The starting design is a nanobody of 117 residues that sits on its target mainly through CDR2 and CDR3, with one framework residue helping. The target is the pyridoxamine 5'-phosphate oxidase-like domain-containing protein from Loigolactobacillus, and the chain shown may be one domain of it. Whether a mutation strengthens, weakens or leaves binding alone is decided here by computation, as are all the structures; nothing is measured.

Target sequence: MTDLEKVMLGANKLAYATSLENIPNLRIVNFVWEKETPAVVYFASVHDSQGVQEFLSSKRIAFSTIPDSGNAHVATNDATGIASKRTLAEMRETFLKQIPGFDKVLNLIGDQLAVYEIHIHSTEVDLGLGNGTNRLTF
Starting nanobody sequence: QVQLQESGGGLVQAGGSLRLSCAASGSIFGNSALGWYRQAPGKQRELVAVIVEDHAFYADSVKGRFTISRDNAKNTVYLQMDSLRPEDTAVYYCNALDLLNDGKEYWGQGTQVTVSS

Here is the predicted structure of the unmutated complex.
Amino acid sequence: MTDLEKVMLGANKLAYATSLENIPNLRIVNFVWEKETPAVVYFASVHDSQGVQEFLSSKRIAFSTIPDSGNAHVATNDATGIASKRTLAEMRETFLKQIPGFDKVLNLIGDQLAVYEIHIHSTEVDLGLGNGTNRLTF
Amino acid sequence: QVQLQESGGGLVQAGGSLRLSCAASGSIFGNSALGWYRQAPGKQRELVAVIVEDHAFYADSVKGRFTISRDNAKNTVYLQMDSLRPEDTAVYYCNALDLLNDGKEYWGQGTQVTVSS
Repeated sequence: MTDLEKVMLGANKLAYATSLENIPNLRIVNFVWEKETPAVVYFASVHDSQGVQEFLSSKRIAFSTIPDSGNAHVATNDATGIASKRTLAEMRETFLKQIPGFDKVLNLIGDQLAVYEIHIHSTEVDLGLGNGTNRLTF
Repeated sequence: QVQLQESGGGLVQAGGSLRLSCAASGSIFGNSALGWYRQAPGKQRELVAVIVEDHAFYADSVKGRFTISRDNAKNTVYLQMDSLRPEDTAVYYCNALDLLNDGKEYWGQGTQVTVSS
């Protein structure tokens, strides 16, 4: 298991940052990640929301994963955001497996959710607690 | 850590209006689906309205009559209820579904709304 896999599969939250007209904003979302596409992070959000409009309009995306404990994380300011061509229905099992309680979100607002992608160009992988860091380029 | 506290219920004549408020504590407000449910005697609790960020969704039975809104500065969600009918009589519950803490749900104590003919 790679250091990237350890960190990405050990977390289900990230904070992402946008910047529009030099005004930053930050949002926390649950995410899913698949080792077959290591440069792509997926999350679901209400389509047409202000958050989604900012995400899609920002020239670059910065993010950091948020661990449940400790401080191991993946973080970068070298990423871009797009709307996914994959639907939530297509990714349903992945979201349910990786995000505890997502079934409640689906039951309440699932019809309003769309899938979004963060595409990483380069990132730091920090194993936390002095255990080292790696840098990856995709 | 989140406490939800409803207010604004009462007795009102059919055709009248009420505004329910739900004050939340903690930091949950910005990361939650916030909503109102109701339960009439002998019936199951049903969703009335939910708001996520700037998007509101309604049960068909209340569309056009009820409006959910939020004030992020006050950590408060509102339900404006207009054109009230006797069938709207129920205990109304505030609900928060935390989208970031494993889908934890929080419920208020409920506030009675009684609509007389």

Residues are numbered straight along each chain as shown, not by an antibody numbering scheme. In the starting model, the centre of the interface is greasy. Framework L47 and CDR2 V50 rest on target L108, a helix residue, while V52 covers target V46 and I109. Nearby in CDR2, H55 contacts target V46 and S49, and F57 lies against target Q112. From CDR3, L97 covers target K104, V105 and L108, and L99 meets target V105. L100 touches target I28 and V29 and makes a hydrogen bond to target K13 through its own backbone. At the far end of the loop, D102 sits against target P100, and the backbone of G103 hydrogen-bonds to target K104.

Step 1 is the mutation E53W in CDR2, and it ranks far worse than the parent sequence. E53 has only light contact with target R27, S49 and G51. The tryptophan leaves them and lies on target V46 instead. The likely cost is the negative charge, which suits a site beside the positive R27. The parent sequence stays as it was.

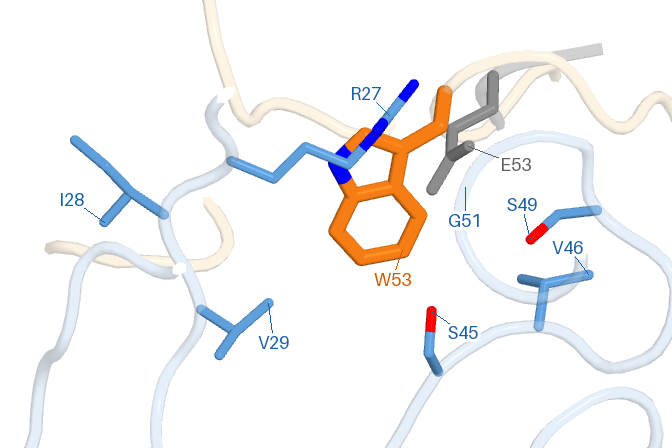
E53W, with the old side chain in gray, the new one in orange and target residues R27, V46, S49 and G51 among those in blue. In every panel, a dashed line is a polar contact in that particular model; the text counts only contacts that most of the models share.

Step 2 puts a different residue at the same place, E53L, and is again far inferior by the score. Leucine is smaller than tryptophan but equally uncharged, and in the model it only grazes target S45 and S49. Contact with R27 is gone, so loss of charge is a plausible reason here too. E53 is kept.

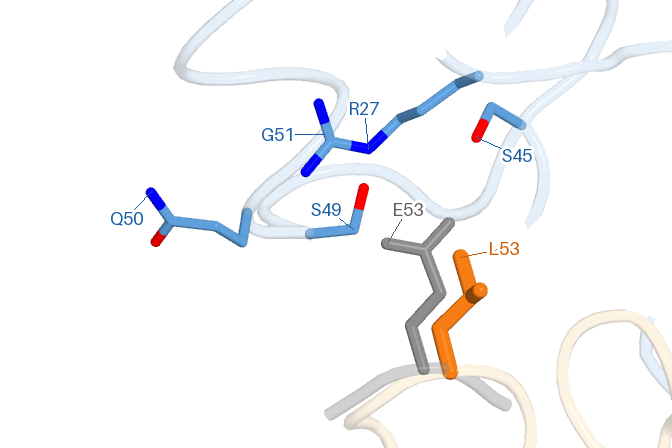
E53L, drawn with target residues R27, S45, S49, Q50 and G51.

Step 3 combines two CDR2 mutations with one in CDR3, H55N/F57E/D102M. The triple mutant ranks far worse than the parent sequence. Before the change, H55 contacts target V46 and S49, F57 lies on target Q112, and D102 meets target P100. The model does not settle where any of the three new side chains goes. Replacing an aromatic ring with a charged group at 57 may well hurt, but the step cannot separate the three. None is carried forward.

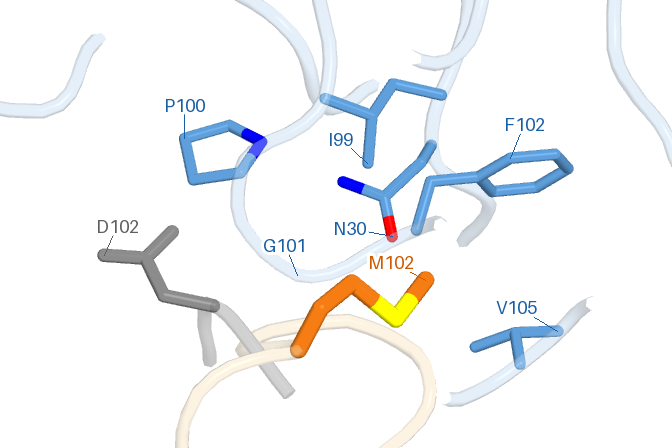
D102M, drawn with target residues N30, I99, P100, G101, F102 and V105.

Step 4 is V50T/F57Y/D102Y, two mutations in CDR2 and one in CDR3, and by the score it is far inferior to the parent sequence. V50 normally covers target L108, and a threonine there is more polar, which probably suits that greasy neighbour less. F57Y keeps the aromatic ring but adds a hydroxyl, and D102Y swaps a small acid for a large ring. All three new side chains are left without a reliable position, so the blame stays shared. The parent sequence is unchanged.

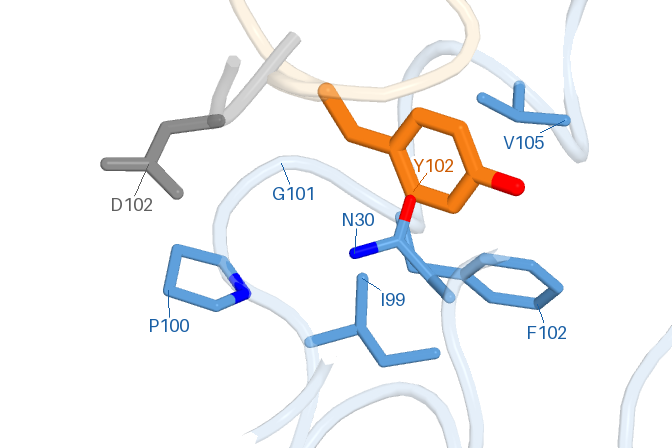
D102Y, drawn with target residues N30, I99, P100, G101, F102 and V105.

Step 5 pairs E53Y in CDR2 with D102F in CDR3. Together they rank far worse than the parent sequence. Both mutations trade an acid for an aromatic residue, and neither ring is placed reliably in the model. Removing the charge near target R27 may contribute, as it may with tryptophan and leucine at 53, but the share due to D102F is unknown. Both acids remain.

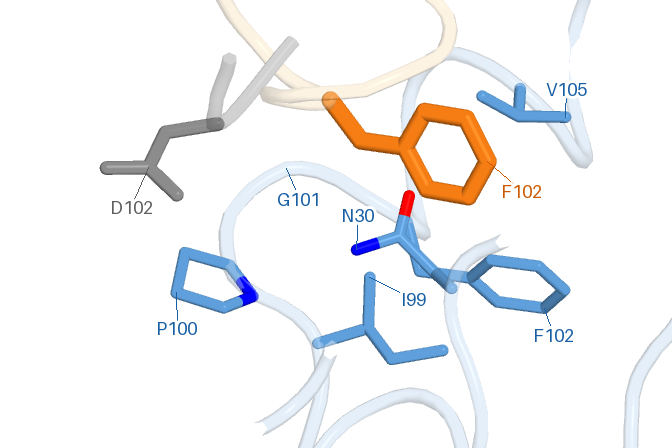
D102F, drawn with target residues N30, I99, P100, G101, F102 and V105.

Step 6 is D54R/L97I, one mutation in CDR2 and one in CDR3, and the pair is inferior by the score, by a wide margin. D54 lightly touches target S49 and Q50, and L97 covers target K104, V105 and L108. Neither replacement has a dependable position. Arginine reverses the charge at 54, whereas isoleucine keeps a greasy side chain of similar size at 97, so the first is the more drastic change, though the step does not show which one matters. The parent sequence keeps D54 and L97.

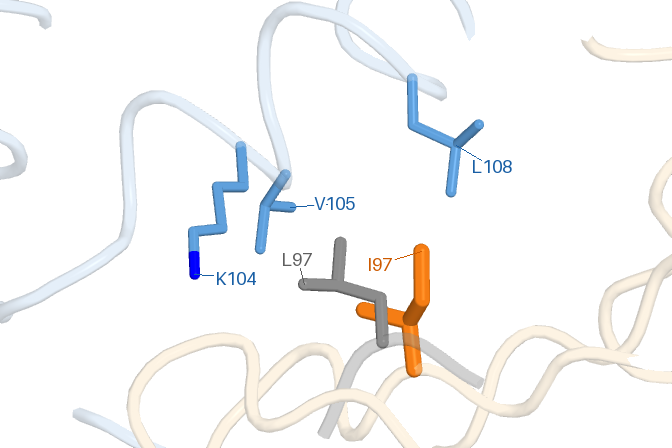
L97I, drawn with target residues K104, V105 and L108.

Step 7 is D102P, a single mutation near the tip of CDR3, and it ranks better than the parent sequence. The aspartate rests on target P100, while the proline contacts target I99, G101, F102 and V105. A compact, uncharged side chain probably suits these mostly nonpolar neighbours better than an acid does. Elsewhere, V50 gains contact with target I109, the backbone of L100 now hydrogen-bonds to target N30, and binder E105 forms a salt bridge with target K104. The backbone hydrogen bond from G103 to K104 is lost. P102 enters the parent sequence.

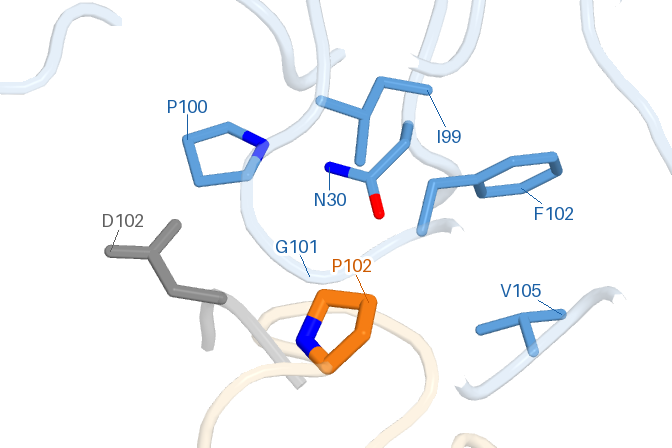
D102P, drawn with target residues N30, I99, P100, G101, F102 and V105.

Step 8 is D54E in CDR2, and it ranks level with the parent sequence. Either side chain hydrogen-bonds to the backbone of target Q50. Glutamate is longer but carries the same charge, which may be why little changes. The parent sequence keeps D54.

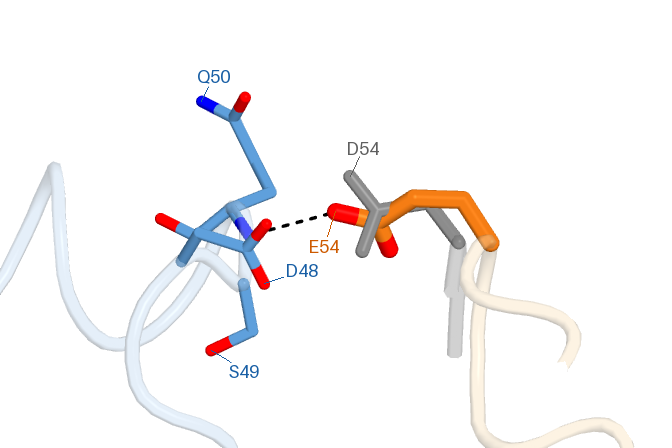
D54E, drawn with target residues D48, S49 and Q50.

Step 9 returns to the CDR3 tip with P102M, which is inferior by the score. Methionine holds all the proline's contacts, with target I99, G101, F102 and V105, and adds target P100. More contact therefore does not mean a better rank here. One possible cost is the backbone hydrogen bond from L100 to target N30, which disappears. P102 stays.

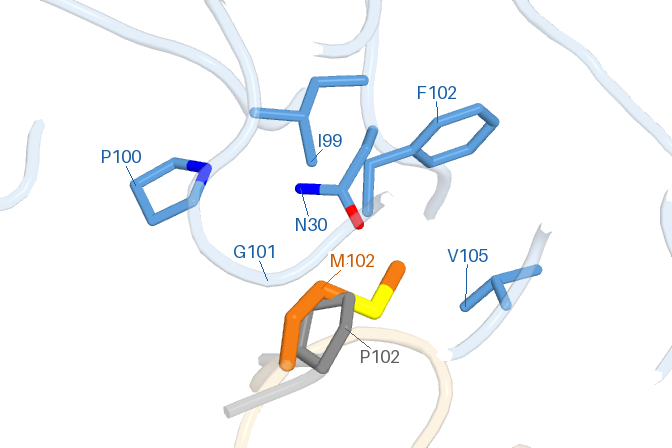
P102M, drawn with target residues N30, I99, P100, G101, F102 and V105.

Step 10 joins H55N in CDR2 to G103E in CDR3, and the double mutant is superior by the score. N55 still contacts target V46 and S49, although the histidine's hydrogen bond to the backbone of target D48 is gone. G103 has only slight contact with the target, while E103 lies against target P100. E53, itself unchanged, now forms a salt bridge with target R27, and this pairing of opposite charges may be part of the gain. The two mutations are not tested apart, and both join the parent sequence.

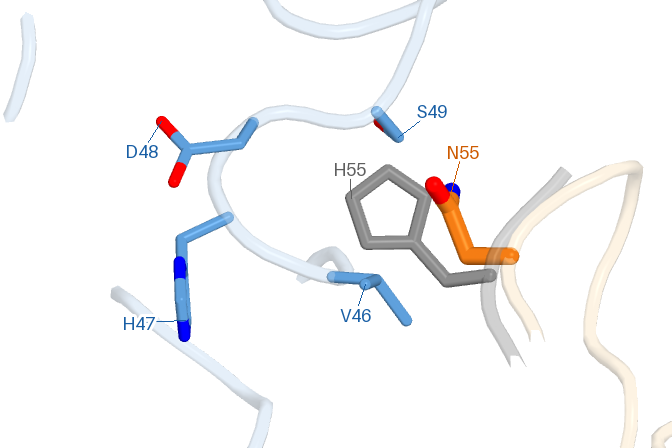
H55N, drawn with target residues V46, H47, D48 and S49.

Step 11 is V50I/V52Q/L99F, with two mutations in CDR2 and one in CDR3, and it ranks far worse than the parent sequence. I50 and Q52 keep only weak contact with the target residues their valines cover, L108 and I109 for the first, V46 and I109 for the second. F99 holds target V105 and adds I109. Framework L47 loses L108, and the salt bridge from E53 to R27 breaks. A polar glutamine among greasy residues is a likely problem, but the three changes cannot be told apart. The parent sequence is retained.

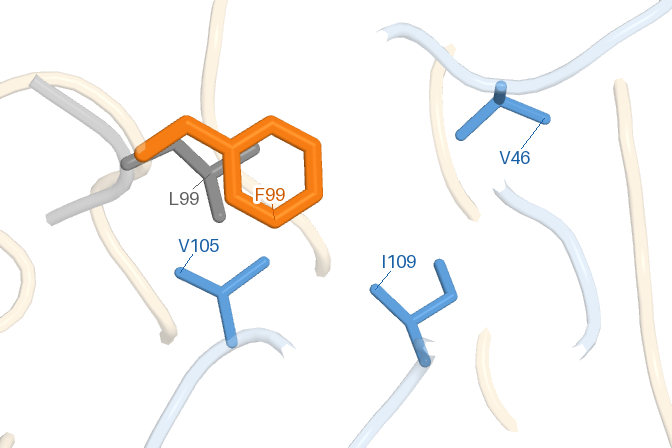
L99F, drawn with target residues V46, V105 and I109.

Step 12 is E53D in CDR2. It makes no real difference to the rank. The shorter aspartate loses the salt bridge with target R27 and has no lasting contact of its own. Perhaps a negative charge close to R27 is enough, since aspartate keeps it and the uncharged residues tried at 53 do not. E53 remains.

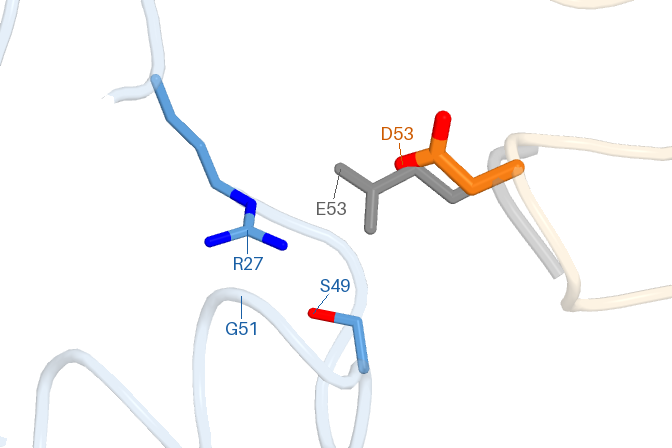
E53D, drawn with target residues R27, S49 and G51.

Step 13 is G30R/D54E/L100I, touching CDR1, CDR2 and CDR3 in turn, and the triple mutant ranks better than the parent sequence. Residue 30 has no lasting contact with the target before or after. D54 has none in this parent model, whereas E54 hydrogen-bonds to the backbone of target Q50, perhaps helped by its extra length. I100 keeps its contact with target I28 and its backbone hydrogen bond to N30, and exchanges V29 for K13. Since D54E alone ranks level in an earlier parent, the gain cannot be pinned on it. All three are carried forward.

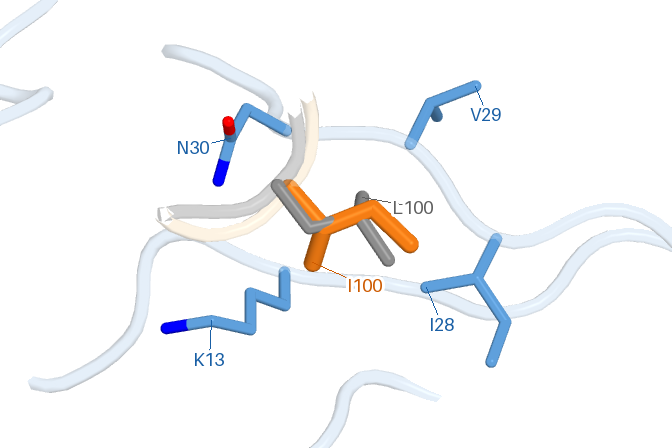
L100I, drawn with target residues K13, I28, V29 and N30.

Step 14 tests P102Y in CDR3, and it is inferior by the score. Tyrosine holds the proline's contacts with target I99, G101 and V105 and adds N30 and F102, while framework Y37 gains target L108. In exchange, L99 loses target V105. The contacts do not clearly explain the result, though the tyrosine's bulk may be a poor fit. P102 stays.

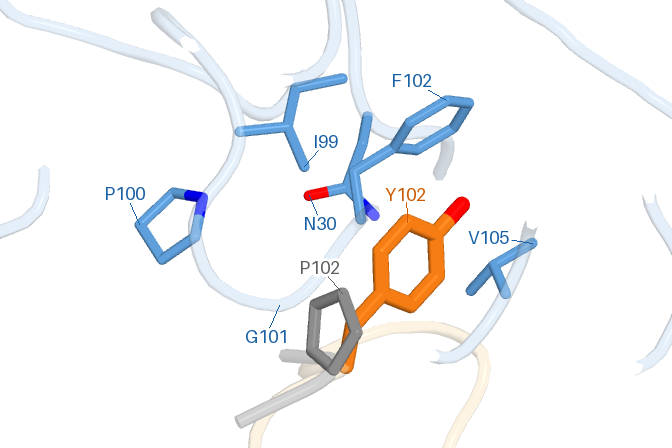
P102Y, drawn with target residues N30, I99, P100, G101, F102 and V105.

Step 15 is V52T/L97P/N101S, one mutation in CDR2 and two in CDR3, and it ranks far worse than the parent sequence. T52 only brushes target V46 and I109, P97 keeps L108 but loses K104 and V105, and S101 loses the hydrogen bond that N101 makes to target K13. L47, E53 and L99 also lose their contacts with L108, R27 and V105. New contacts from A33, Y37 and E54 do not make up for this. Smaller or more polar side chains probably fill the greasy centre less well, but no single mutation can be blamed. The parent sequence stands.

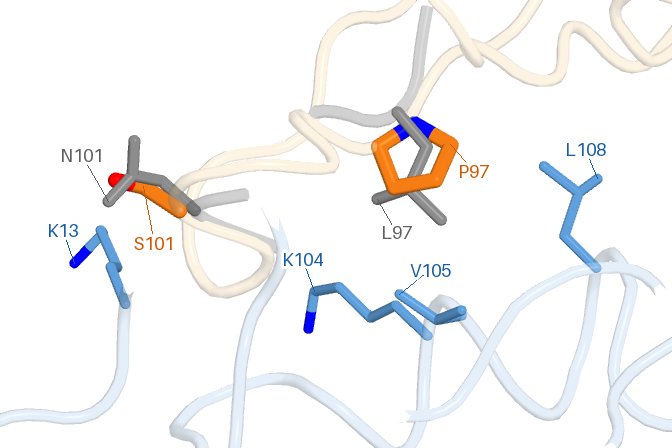
L97P/N101S, drawn with target residues K13, K104, V105 and L108.

The best design overall is therefore the parent sequence from step 13, which differs from the start by G30R/D54E/H55N/L100I/D102P/G103E and ranks far better than it.

Final nanobody sequence: QVQLQESGGGLVQAGGSLRLSCAASGSIFRNSALGWYRQAPGKQRELVAVIVEENAFYADSVKGRFTISRDNAKNTVYLQMDSLRPEDTAVYYCNALDLINPEKEYWGQGTQVTVSS

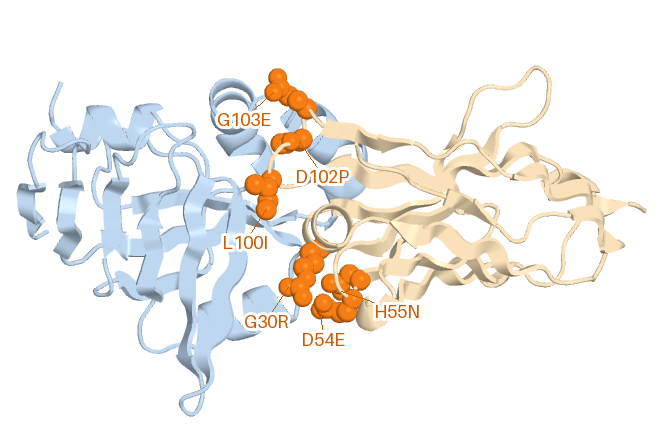
The whole final complex, with the target in pale blue, the binder in pale orange and the side chains that differ from the start as orange spheres.

What the predictions favor is a greasy centre with charges placed around it. Binder L47, V50, V52, L97 and L99 cover target V46, V105, L108 and I109, and they call for nonpolar side chains. Every replacement tried at 50, 52, 97 or 99 ranks far worse, but always in company, so the cost of each is unproven. Even isoleucine at 50 or 97 is in doubt. F57, against target Q112, is best left alone on the same uncertain evidence.

The clearest lesson is at 53, where an acid is favored near target R27: aspartate ranks level with glutamate, while tryptophan and leucine, each tested alone, rank far worse. At 54, either acid can hydrogen-bond to the backbone of target Q50, and arginine appears only in a failing pair. E105 offers another acid, opposite target K104.

At 102, beside target I99, G101 and V105, proline is preferred to aspartate, methionine and tyrosine in single tests, so a larger side chain with more contacts is no safe improvement. N55, E103 and I100 are found in better-ranked combinations, but their separate worth is unknown, and R30 has no contact to explain any benefit. N101 is worth keeping for its hydrogen bond to target K13, though its loss is tested only alongside other changes. The things to avoid are an uncharged residue at 53, bulk at 102 and, more tentatively, polar groups in the greasy centre.